# Substitutions in an antibody Fv against a DUF6011 protein

The target was a DUF6011 domain-containing protein from Actinomycetes.

Target sequence: MQDTTNEQSRCLHCHRVLRSAKSIALGYGPTCARKIRNAAVDTADYATHQIASARELIEDGAIVPLRSVVFIAVSTDGTETYKTAPTACSCPAGVKGSRCYHQLAARMLLAA

Starting heavy (HC) and light (LC) chains, each numbered sequentially: VH: QVQLQESGPGLVKPSQTLSLTCSFSGFSSITIWRLNGWIRQPSGKGLEWLAYIVYNDRTWYNPSLKSRLTISKDTSKNQVSLKITSVTAADTAVYFCARVGTSYILYWGQGTLVTVSS VL: DIQMTQSTSSLSASVGDRVTITCRASQRIDDELAWYQQKPGKAVKLLIYYADNLKSGVPSRFSGSGSGTDYTLTISSLQQEDFATYFCQQNYDDPMTFGQGTKLEIK

A model of the two together, with the target as the first chain:
Amino acid sequence: MQDTTNEQSRCLHCHRVLRSAKSIALGYGPTCARKIRNAAVDTADYATHQIASARELIEDGAIVPLRSVVFIAVSTDGTETYKTAPTACSCPAGVKGSRCYHQLAARMLLAA
Amino acid sequence: QVQLQESGPGLVKPSQTLSLTCSFSGFSSITIWRLNGWIRQPSGKGLEWLAYIVYNDRTWYNPSLKSRLTISKDTSKNQVSLKITSVTAADTAVYFCARVGTSYILYWGQGTLVTVSS
Amino acid sequence: DIQMTQSTSSLSASVGDRVTITCRASQRIDDELAWYQQKPGKAVKLLIYYADNLKSGVPSRFSGSGSGTDYTLTISSLQQEDFATYFCQQNYDDPMTFGQGTKLEIK
């Protein structure tokens, strides 16, 4: 019997099934969350405030997996949502082809 | 502006069911799929988590109260609700709704006092 | 459950003072600690996460420090708007638990 909750609730880092409600909400178990927080990602083309914003987006739990390399990101004020991936984002900057901090957050989450 | 507002009965008699509703304003509808929950502070005691609900409807209940708690959401109304059955004087507290981030509570409501008294 | 203890229930201080509030966990919590500010009639506000990271929009006079079981919130130069109750909270293990709060009062 298919359980769609279990299929959709896998750790972004290790891909193991997440079973606790807290881990599912976070997108990671505790060990993987620590690894993502510490992951090295190339930030050379980002301003310091963009790097801080990307990290805070992750810590707010405001970016969650949708599928594959695509995430749903919530704007800082909570009023908007965007689809984002390492190279594209539906936010205003991303629609114009500009690199945005939502894309950086996606890169950080995938840098396993 | 993002705001959370609790709504509750104020006074509940022992053995009845306490029902609380949290309304979220200023949020996009997608923000409800995040982790949302309920915290209380009984008089003279610290804060304690009661329950939370995740975007995919998974739930967590504080084990000490688990059989008495039900958390639910209504995405069309931007609401999260909590029910506590069979209340006693020990359930007298200020009740807060909360939206939770990865490691912390991102937004809190202002709290609503519920008194259980015969 | 992990018990969080704030040994001081209230402090008196004056504008301009440096204030330190402490929080102790009953076990190591790997810096999974947040600090909150509550003022009467207002929603609780997150100040510090992961022990020492300042939340965006929070004034730089607030800082967090500590590790293991012992954590500290510092206000480097107290302002009139900082009189409030301050809580710590651990996120290391379920359930997430809180300190009892420290009320900061005007002297």
């Amino acid at each position: 019997m298919q359980d769609t909750t279990n299929e959709q609730s896998r750790c972004l880092h290790c891909h193991r099934v997440l079973r606790s409600a807290k881990s599912i909400a976070l997108g990671y178990g505790p060990t993987c969350a620590r690894k993502i927080r510490n992951a090295a990602v190339d930030t050379a083309d980002y301003a310091t405030h963009q790097i801080a914003s990307a990290r805070e987006l992750i810590e707010d739990g405001a970016i969650v997996p949708l599928r594959s390399v695509v995430f749903i990101a919530v704007s800082t004020d909570g009023t908007e949502t965007y689809k984002t991936a390492p190279t594209a984002c539906s936010c205003p900057a991303g629609v114009k082809g500009s690199r945005c901090y939502h894309q950086l957050a996606a890169r950080m989450l995938l840098a396993a | 502006q993002v705001q959370l507002q609790e709504s509750g009965p104020g006074l509940v008699k022992p053995s009845q069911t306490l029902s609380l509703t949290c309304s979220f304003s200023g949020f996009s509808s997608i923000t409800i799929w995040r982790l949302n929950g309920w915290i209380r502070q009984p008089s003279g005691k610290g804060l304690e988590w009661l329950a939370y609900i995740v975007y995919n409807d998974r739930t967590w209940y504080n084990p000490s109260l688990k059989s008495r708690l039900t958390i639910s959401k209504d995405t069309s109304k931007n609401q999260v609700s909590l029910k506590i059955t069979s209340v006693t004087a020990a359930d007298t507290a200020v009740y807060f709704c909360a939206r939770v981030g990865t490691s912390y509570i991102l937004y809190w409501g202002q709290g609503t006092l519920v008194t259980v008294s015969s | 459950d992990i018990q969080m203890t704030q040994s001081t229930s209230s402090l008196s201080a004056s504008v301009g003072d440096r204030v330190t509030i402490t929080c102790r966990a009953s076990q190591r919590i790997d810096d999974e600690l947040a600090w909150y500010q509550q003022k009467p009639g207002k929603a609780v506000k997150l100040l510090i996460y992961y022990a020492d990271n300042l939340k965006s929009g929070v004034p730089s006079r607030f800082s967090g420090s500590g590790s293991g079981t012992d954590y500290t919130l510092t206000i480097s130069s107290l302002q009139q708007e900082d009189f409030a109750t301050y809580f710590c909270q651990q996120n290391y293990d379920d359930p997430m638990t809180f300190g009892q709060g420290t009320k900061l009062e005007i002297k």

All structures, and every gain or loss in binding, were computed rather than measured.

## Step 1

Together, HC threonine 31 to glutamate, HC glycine 101 to lysine and LC lysine 55 to proline were predicted to be damaging. HC Thr31 had rested on target Val74, HC Gly101 lay near target Glu59 to Gly61, and LC Lys55 formed salt bridges with target Glu56 and Asp60. The variant could not be placed reliably, so lost charge pairing and crowding were only possible causes.

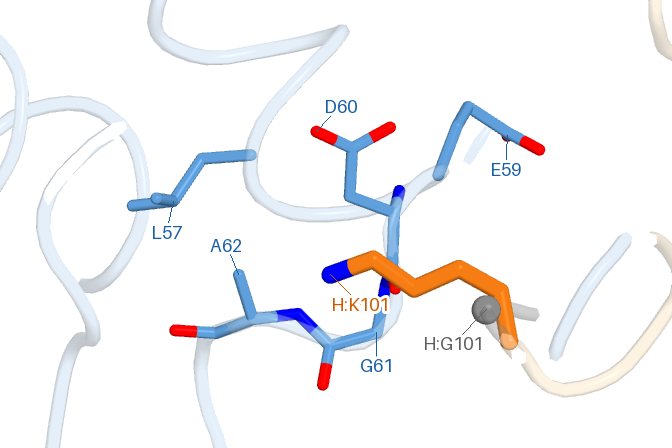
HC glycine 101 (gray) to lysine (orange), overlaid on the parent's pose, with target Leu57 and Glu59 to Ala62 (blue). Each close-up shows one of several predicted models, with close polar atoms joined by dashes; the discussion ignores those that don't recur across predictions.

## Step 2

Predicted binding was improved by HC leucine 106 to arginine, in CDR-H3. Leucine had lain against target Asp60; arginine kept that contact and added a salt bridge, probably suiting the acidic surface better. Elsewhere, LC Asp30 paired with target Arg34. This variant became the parent.

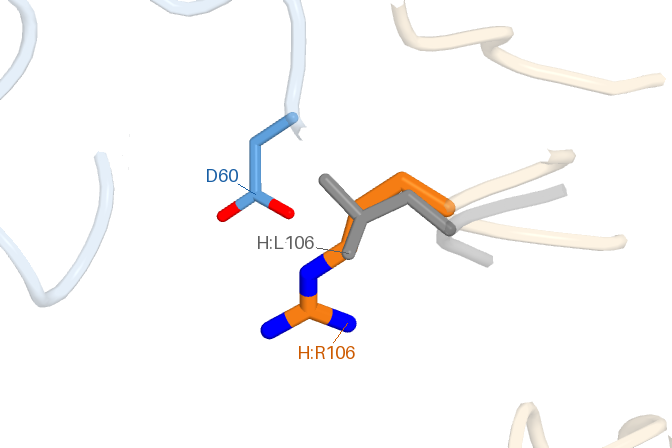
HC leucine 106 to arginine, beside target Asp60.

## Step 3

HC glycine 26 to serine, HC tyrosine 55 to valine and LC serine 56 to arginine left predicted binding about unchanged. Neither HC position engaged the target firmly, before or after. LC Arg56 reached target His49, Ala52 and Ser53 but gave up serine's side-chain hydrogen bond to target Glu56, perhaps an even trade. The parent stayed.

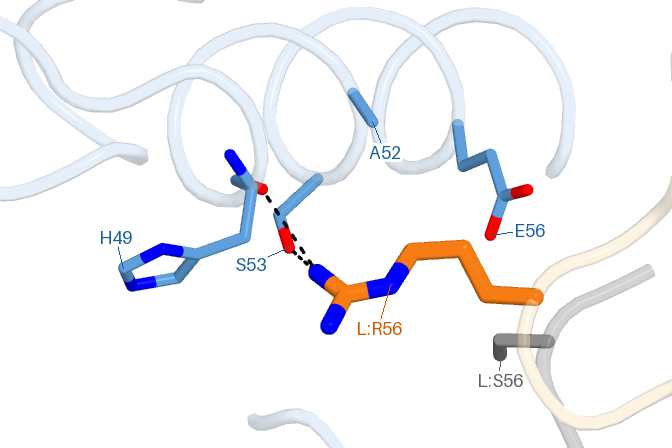
LC serine 56 to arginine, with target His49, Ala52, Ser53 and Glu56.

## Step 4

Pairing HC threonine 102 to valine with LC asparagine 91 to aspartate was predicted to be tolerated. Valine lost threonine's side-chain hydrogen bonds but preserved the packing against target Leu26 and Glu59 and the backbone bond to the latter. LC Asp91 exchanged a backbone hydrogen bond to target Lys22 for a salt bridge. Neither substitution was adopted here.

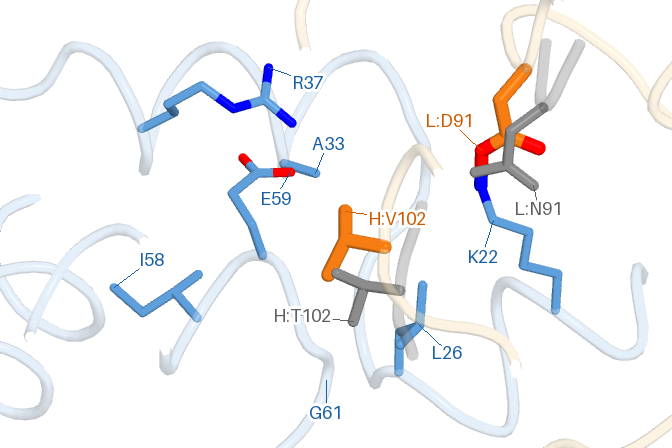
HC threonine 102 to valine and LC asparagine 91 to aspartate, with target residues including Lys22, Leu26 and Glu59.

## Step 5

HC leucine 35 to tyrosine with HC valine 100 to isoleucine came out ahead in the prediction. In CDR-H1, leucine had touched target Ala25, whereas tyrosine spanned Ala21, Lys22 and Ala25 on that helix. HC position 100 made no lasting contact in either form. Broader packing by the ring was a plausible cause, though neither substitution was tested alone. Both entered the parent.

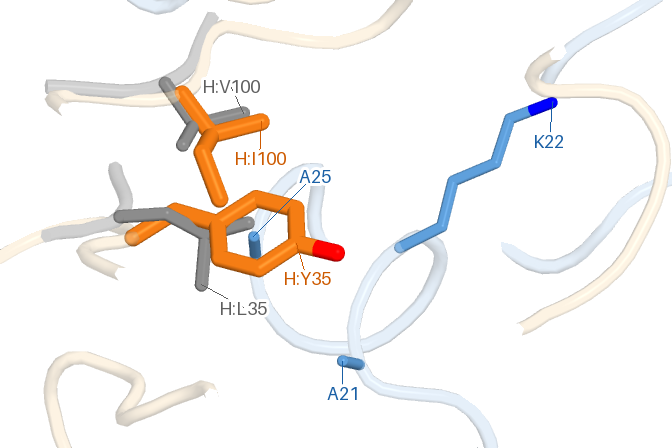
HC leucine 35 to tyrosine and valine 100 to isoleucine, with target Ala21, Lys22 and Ala25.

## Step 6

The predicted effect of HC glycine 101 to leucine was strongly negative. Glycine had only grazed target Glu59 to Gly61. Leucine pressed against target Asp60, while HC Arg99 lost its hydrogen bond to target Gly61 and HC Arg34 left target Val64. The added bulk probably disturbed the seating of CDR-H3, and glycine was retained.

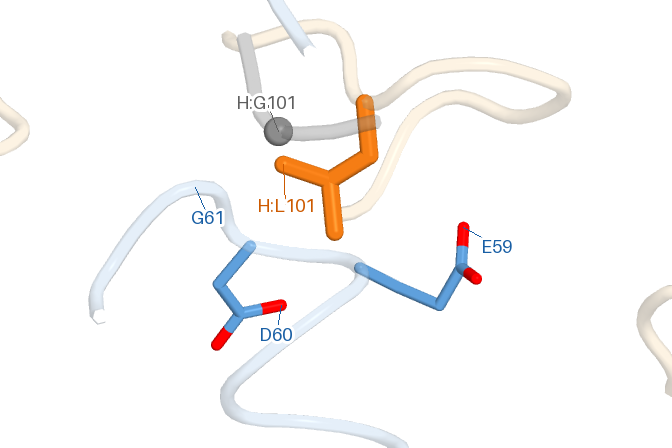
HC glycine 101 to leucine, beside target Glu59, Asp60 and Gly61.

## Step 7

With HC threonine 59 to lysine, in CDR-H2, predicted binding was reduced. Both side chains merely brushed target Gln2. HC Tyr35 lost its contact with target Lys22, but nothing at the substituted site explained the result. Threonine stayed.

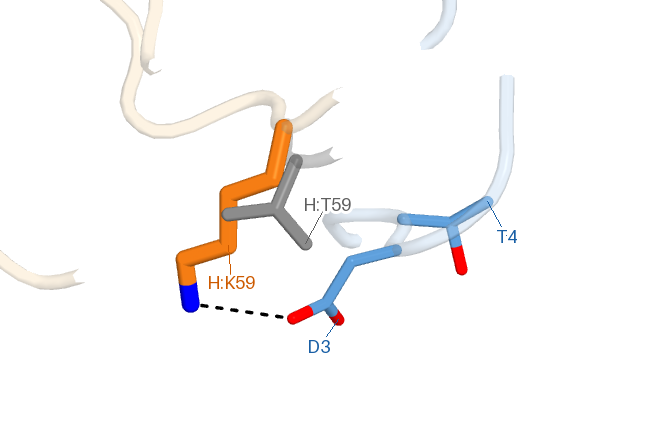
HC threonine 59 to lysine, with target Asp3 and Thr4.

## Step 8

Combining HC phenylalanine 27 to leucine, LC tyrosine 50 to proline and LC serine 56 to aspartate was predicted to be very harmful. HC Phe27 had skimmed target Gly78, LC Tyr50 lay against target Arg37 and Glu59, and LC Ser56 hydrogen-bonded to target Glu56. No dependable complex emerged. Proline may have distorted CDR-L2, or aspartate repelled the target's glutamate; all three were discarded.

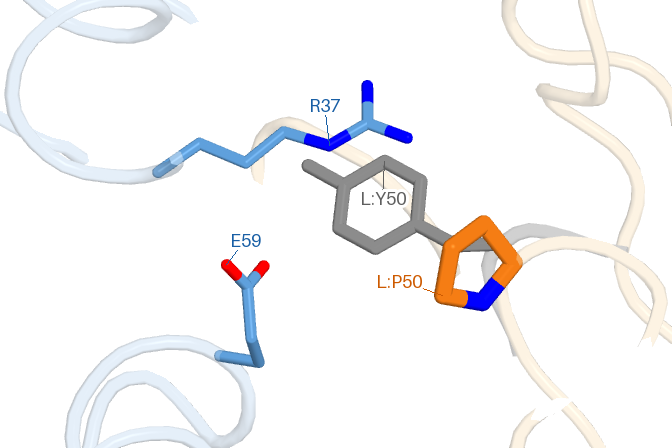
LC tyrosine 50 to proline, overlaid on the parent's pose, with target Arg37 and Glu59.

## Step 9

HC glycine 101 to leucine, now with HC serine 103 to asparagine, came out far behind in the prediction. Leucine met target Glu59 and Asp60, and HC position 103 switched its hydrogen bond from target Glu59 to Lys22. The antibody shifted, and HC Arg99 again lost target Gly61, suggesting the same crowding as before. Neither substitution was kept.

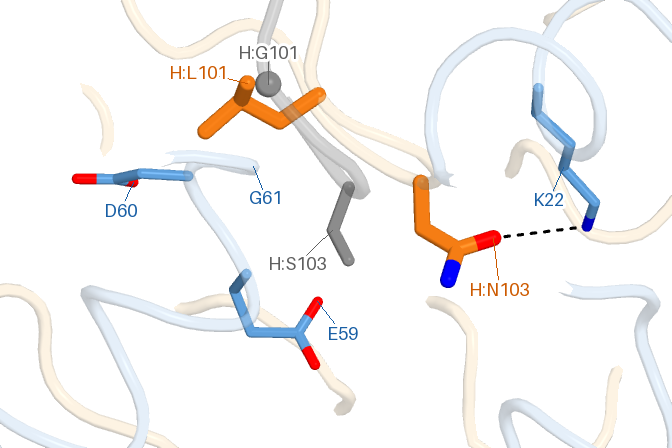
HC glycine 101 to leucine and serine 103 to asparagine, with target Lys22 and Glu59 to Gly61.

## Step 10

LC tyrosine 50 to histidine was predicted to be harmless. The smaller ring still packed against target Arg37 and Glu59 and added hydrogen bonds to both. These brought no clear advantage, perhaps because they replaced bonds to water, and the parent kept tyrosine.

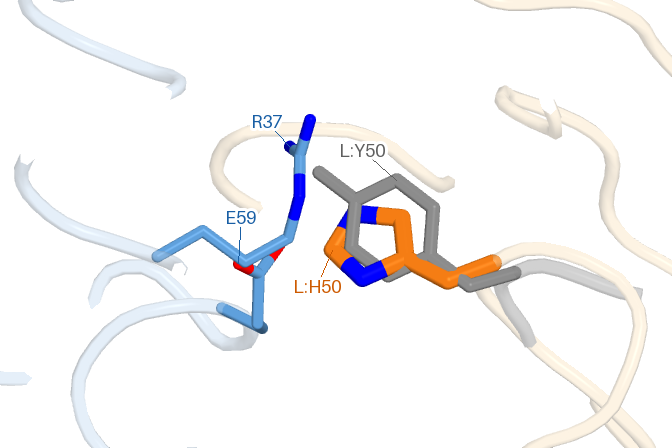
LC tyrosine 50 to histidine, beside target Arg37 and Glu59.

## Step 11

After HC arginine 99 to glutamine, predicted binding was essentially unchanged. Arginine had hydrogen-bonded to the backbone of target Asp60 and Gly61; glutamine found no stable partner. New contacts from HC Ser28 to target Thr79 and HC Ser29 to target Val74 may have compensated. Arginine remained.

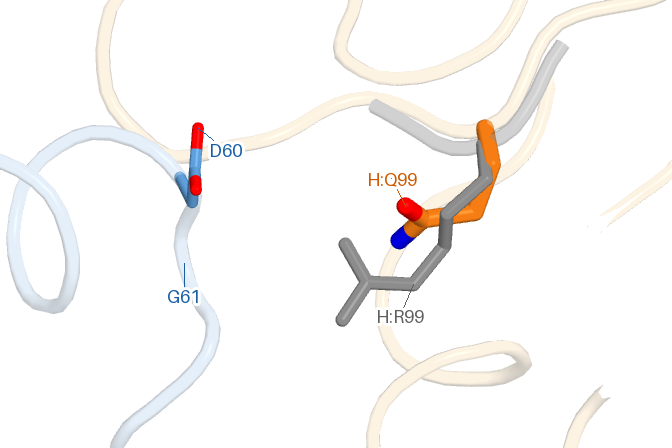
HC arginine 99 to glutamine, with target Asp60 and Gly61.

## Step 12

HC tryptophan 60 to aspartate, in CDR-H2, was predicted to be severely damaging. The indole had covered target Met1, Ser20, Ala21 and Ile24, of which aspartate reached only Ala21. A short, charged side chain probably suited this largely nonpolar patch poorly, and it was rejected.

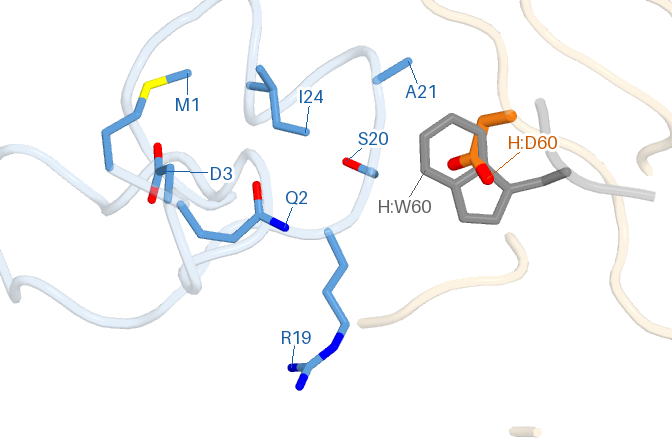
HC tryptophan 60 to aspartate, with target residues including Met1, Ser20, Ala21 and Ile24.

## Step 13

Changing HC tyrosine 104 to asparagine sharply reduced predicted binding. Tyrosine had lain across target Glu59 and Asp60, hydrogen-bonding to the latter, whereas asparagine scarcely reached the former. LC Lys55 also lost its salt bridge to target Asp60. The ring's reach and area apparently mattered, so tyrosine stayed.

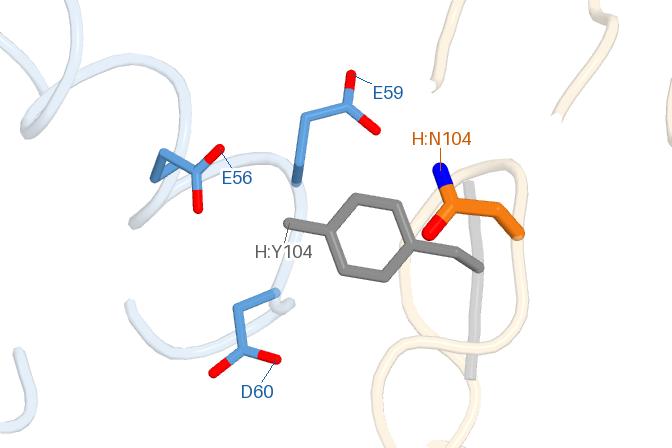
HC tyrosine 104 to asparagine, with target Glu56, Glu59 and Asp60.

## Step 14

For HC threonine 102 to valine, LC tyrosine 92 to valine and LC proline 95 to arginine, the predicted effect was positive. HC Val102 kept the packing against target Leu26 and Glu59 but lost threonine's bond to target Ile58. LC Val92 gained a backbone hydrogen bond to target Lys22, LC position 95 remained without a regular partner, and LC Asp94 settled against target Ser20 and Ala21.

Since the Step 4 pair containing HC Val102 was neutral, a reshaped CDR-L3 may have contributed, though no variant isolated it. All three were carried forward.

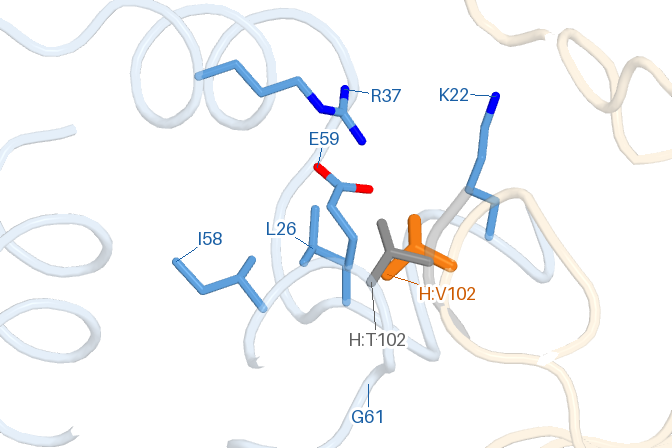
HC threonine 102 to valine, with target residues including Leu26, Ile58 and Glu59.

## Step 15

HC tryptophan 33 to phenylalanine with HC asparagine 56 to phenylalanine came out far behind in the prediction. HC Trp33 had made no persistent target contact, while HC Asn56 hydrogen-bonded to target Ser9. The variant's placement was too uncertain to tell whether losing that bond or altering CDR-H1 was responsible. The parent stood.

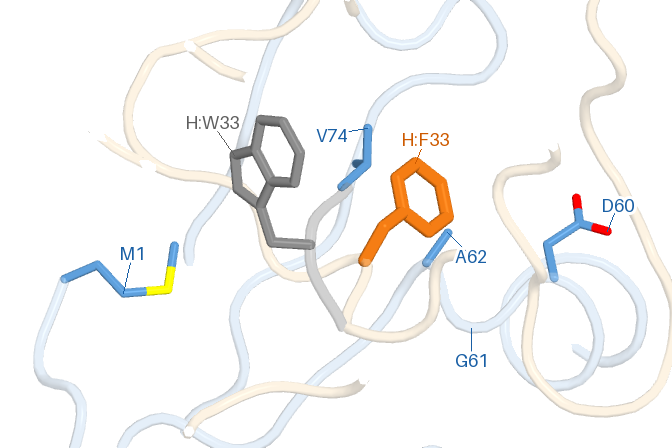
HC tryptophan 33 to phenylalanine, overlaid on the parent's pose, with target Met1, Asp60 to Ala62 and Val74.

## What the predictions favor

The best design came from Step 14, with predicted binding greatly improved over the start. It carried HC Tyr35, Ile100, Val102 and Arg106, and LC Val92 and Arg95.

Final sequence: VH: QVQLQESGPGLVKPSQTLSLTCSFSGFSSITIWRYNGWIRQPSGKGLEWLAYIVYNDRTWYNPSLKSRLTISKDTSKNQVSLKITSVTAADTAVYFCARIGVSYIRYWGQGTLVTVSS VL: DIQMTQSTSSLSASVGDRVTITCRASQRIDDELAWYQQKPGKAVKLLIYYADNLKSGVPSRFSGSGSGTDYTLTISSLQQEDFATYFCQQNVDDRMTFGQGTKLEIK

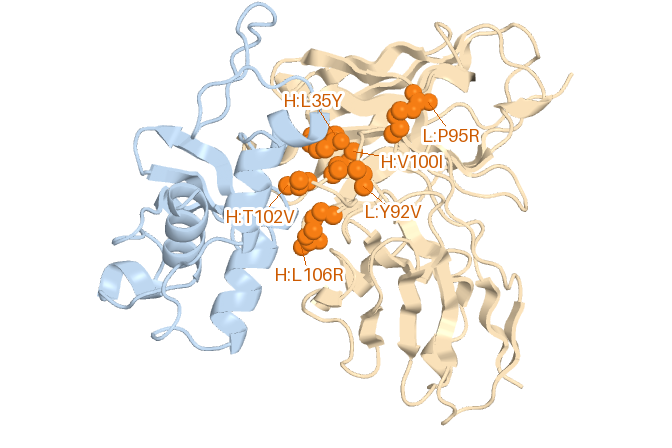
The final complex, with the target pale blue, the binder pale orange and substituted side chains as orange spheres.

At the target's acidic patch of Glu56, Glu59 and Asp60, the predictions favored arginine at HC 106, tyrosine at HC 104 and tiny glycine at HC 101, with LC Lys55 supplying further salt bridges. Threonine or valine fitted HC 102, and a tyrosine or histidine ring fitted LC 50.

Along target Ser20 to Ala25, they favored broad aromatic cover: tryptophan at HC 60 and, introduced alongside HC Ile100, tyrosine at HC 35. LC Glu32 and the CDR-L3 backbone gave target Lys22 its polar partners.

The predictions argued against bulk at HC 101, small polar replacements for HC Trp60 or Tyr104, and lysine at HC 59. Prolines in CDR-L2 and phenylalanines at HC 33 and 56 were also suspect, though tested only in combinations.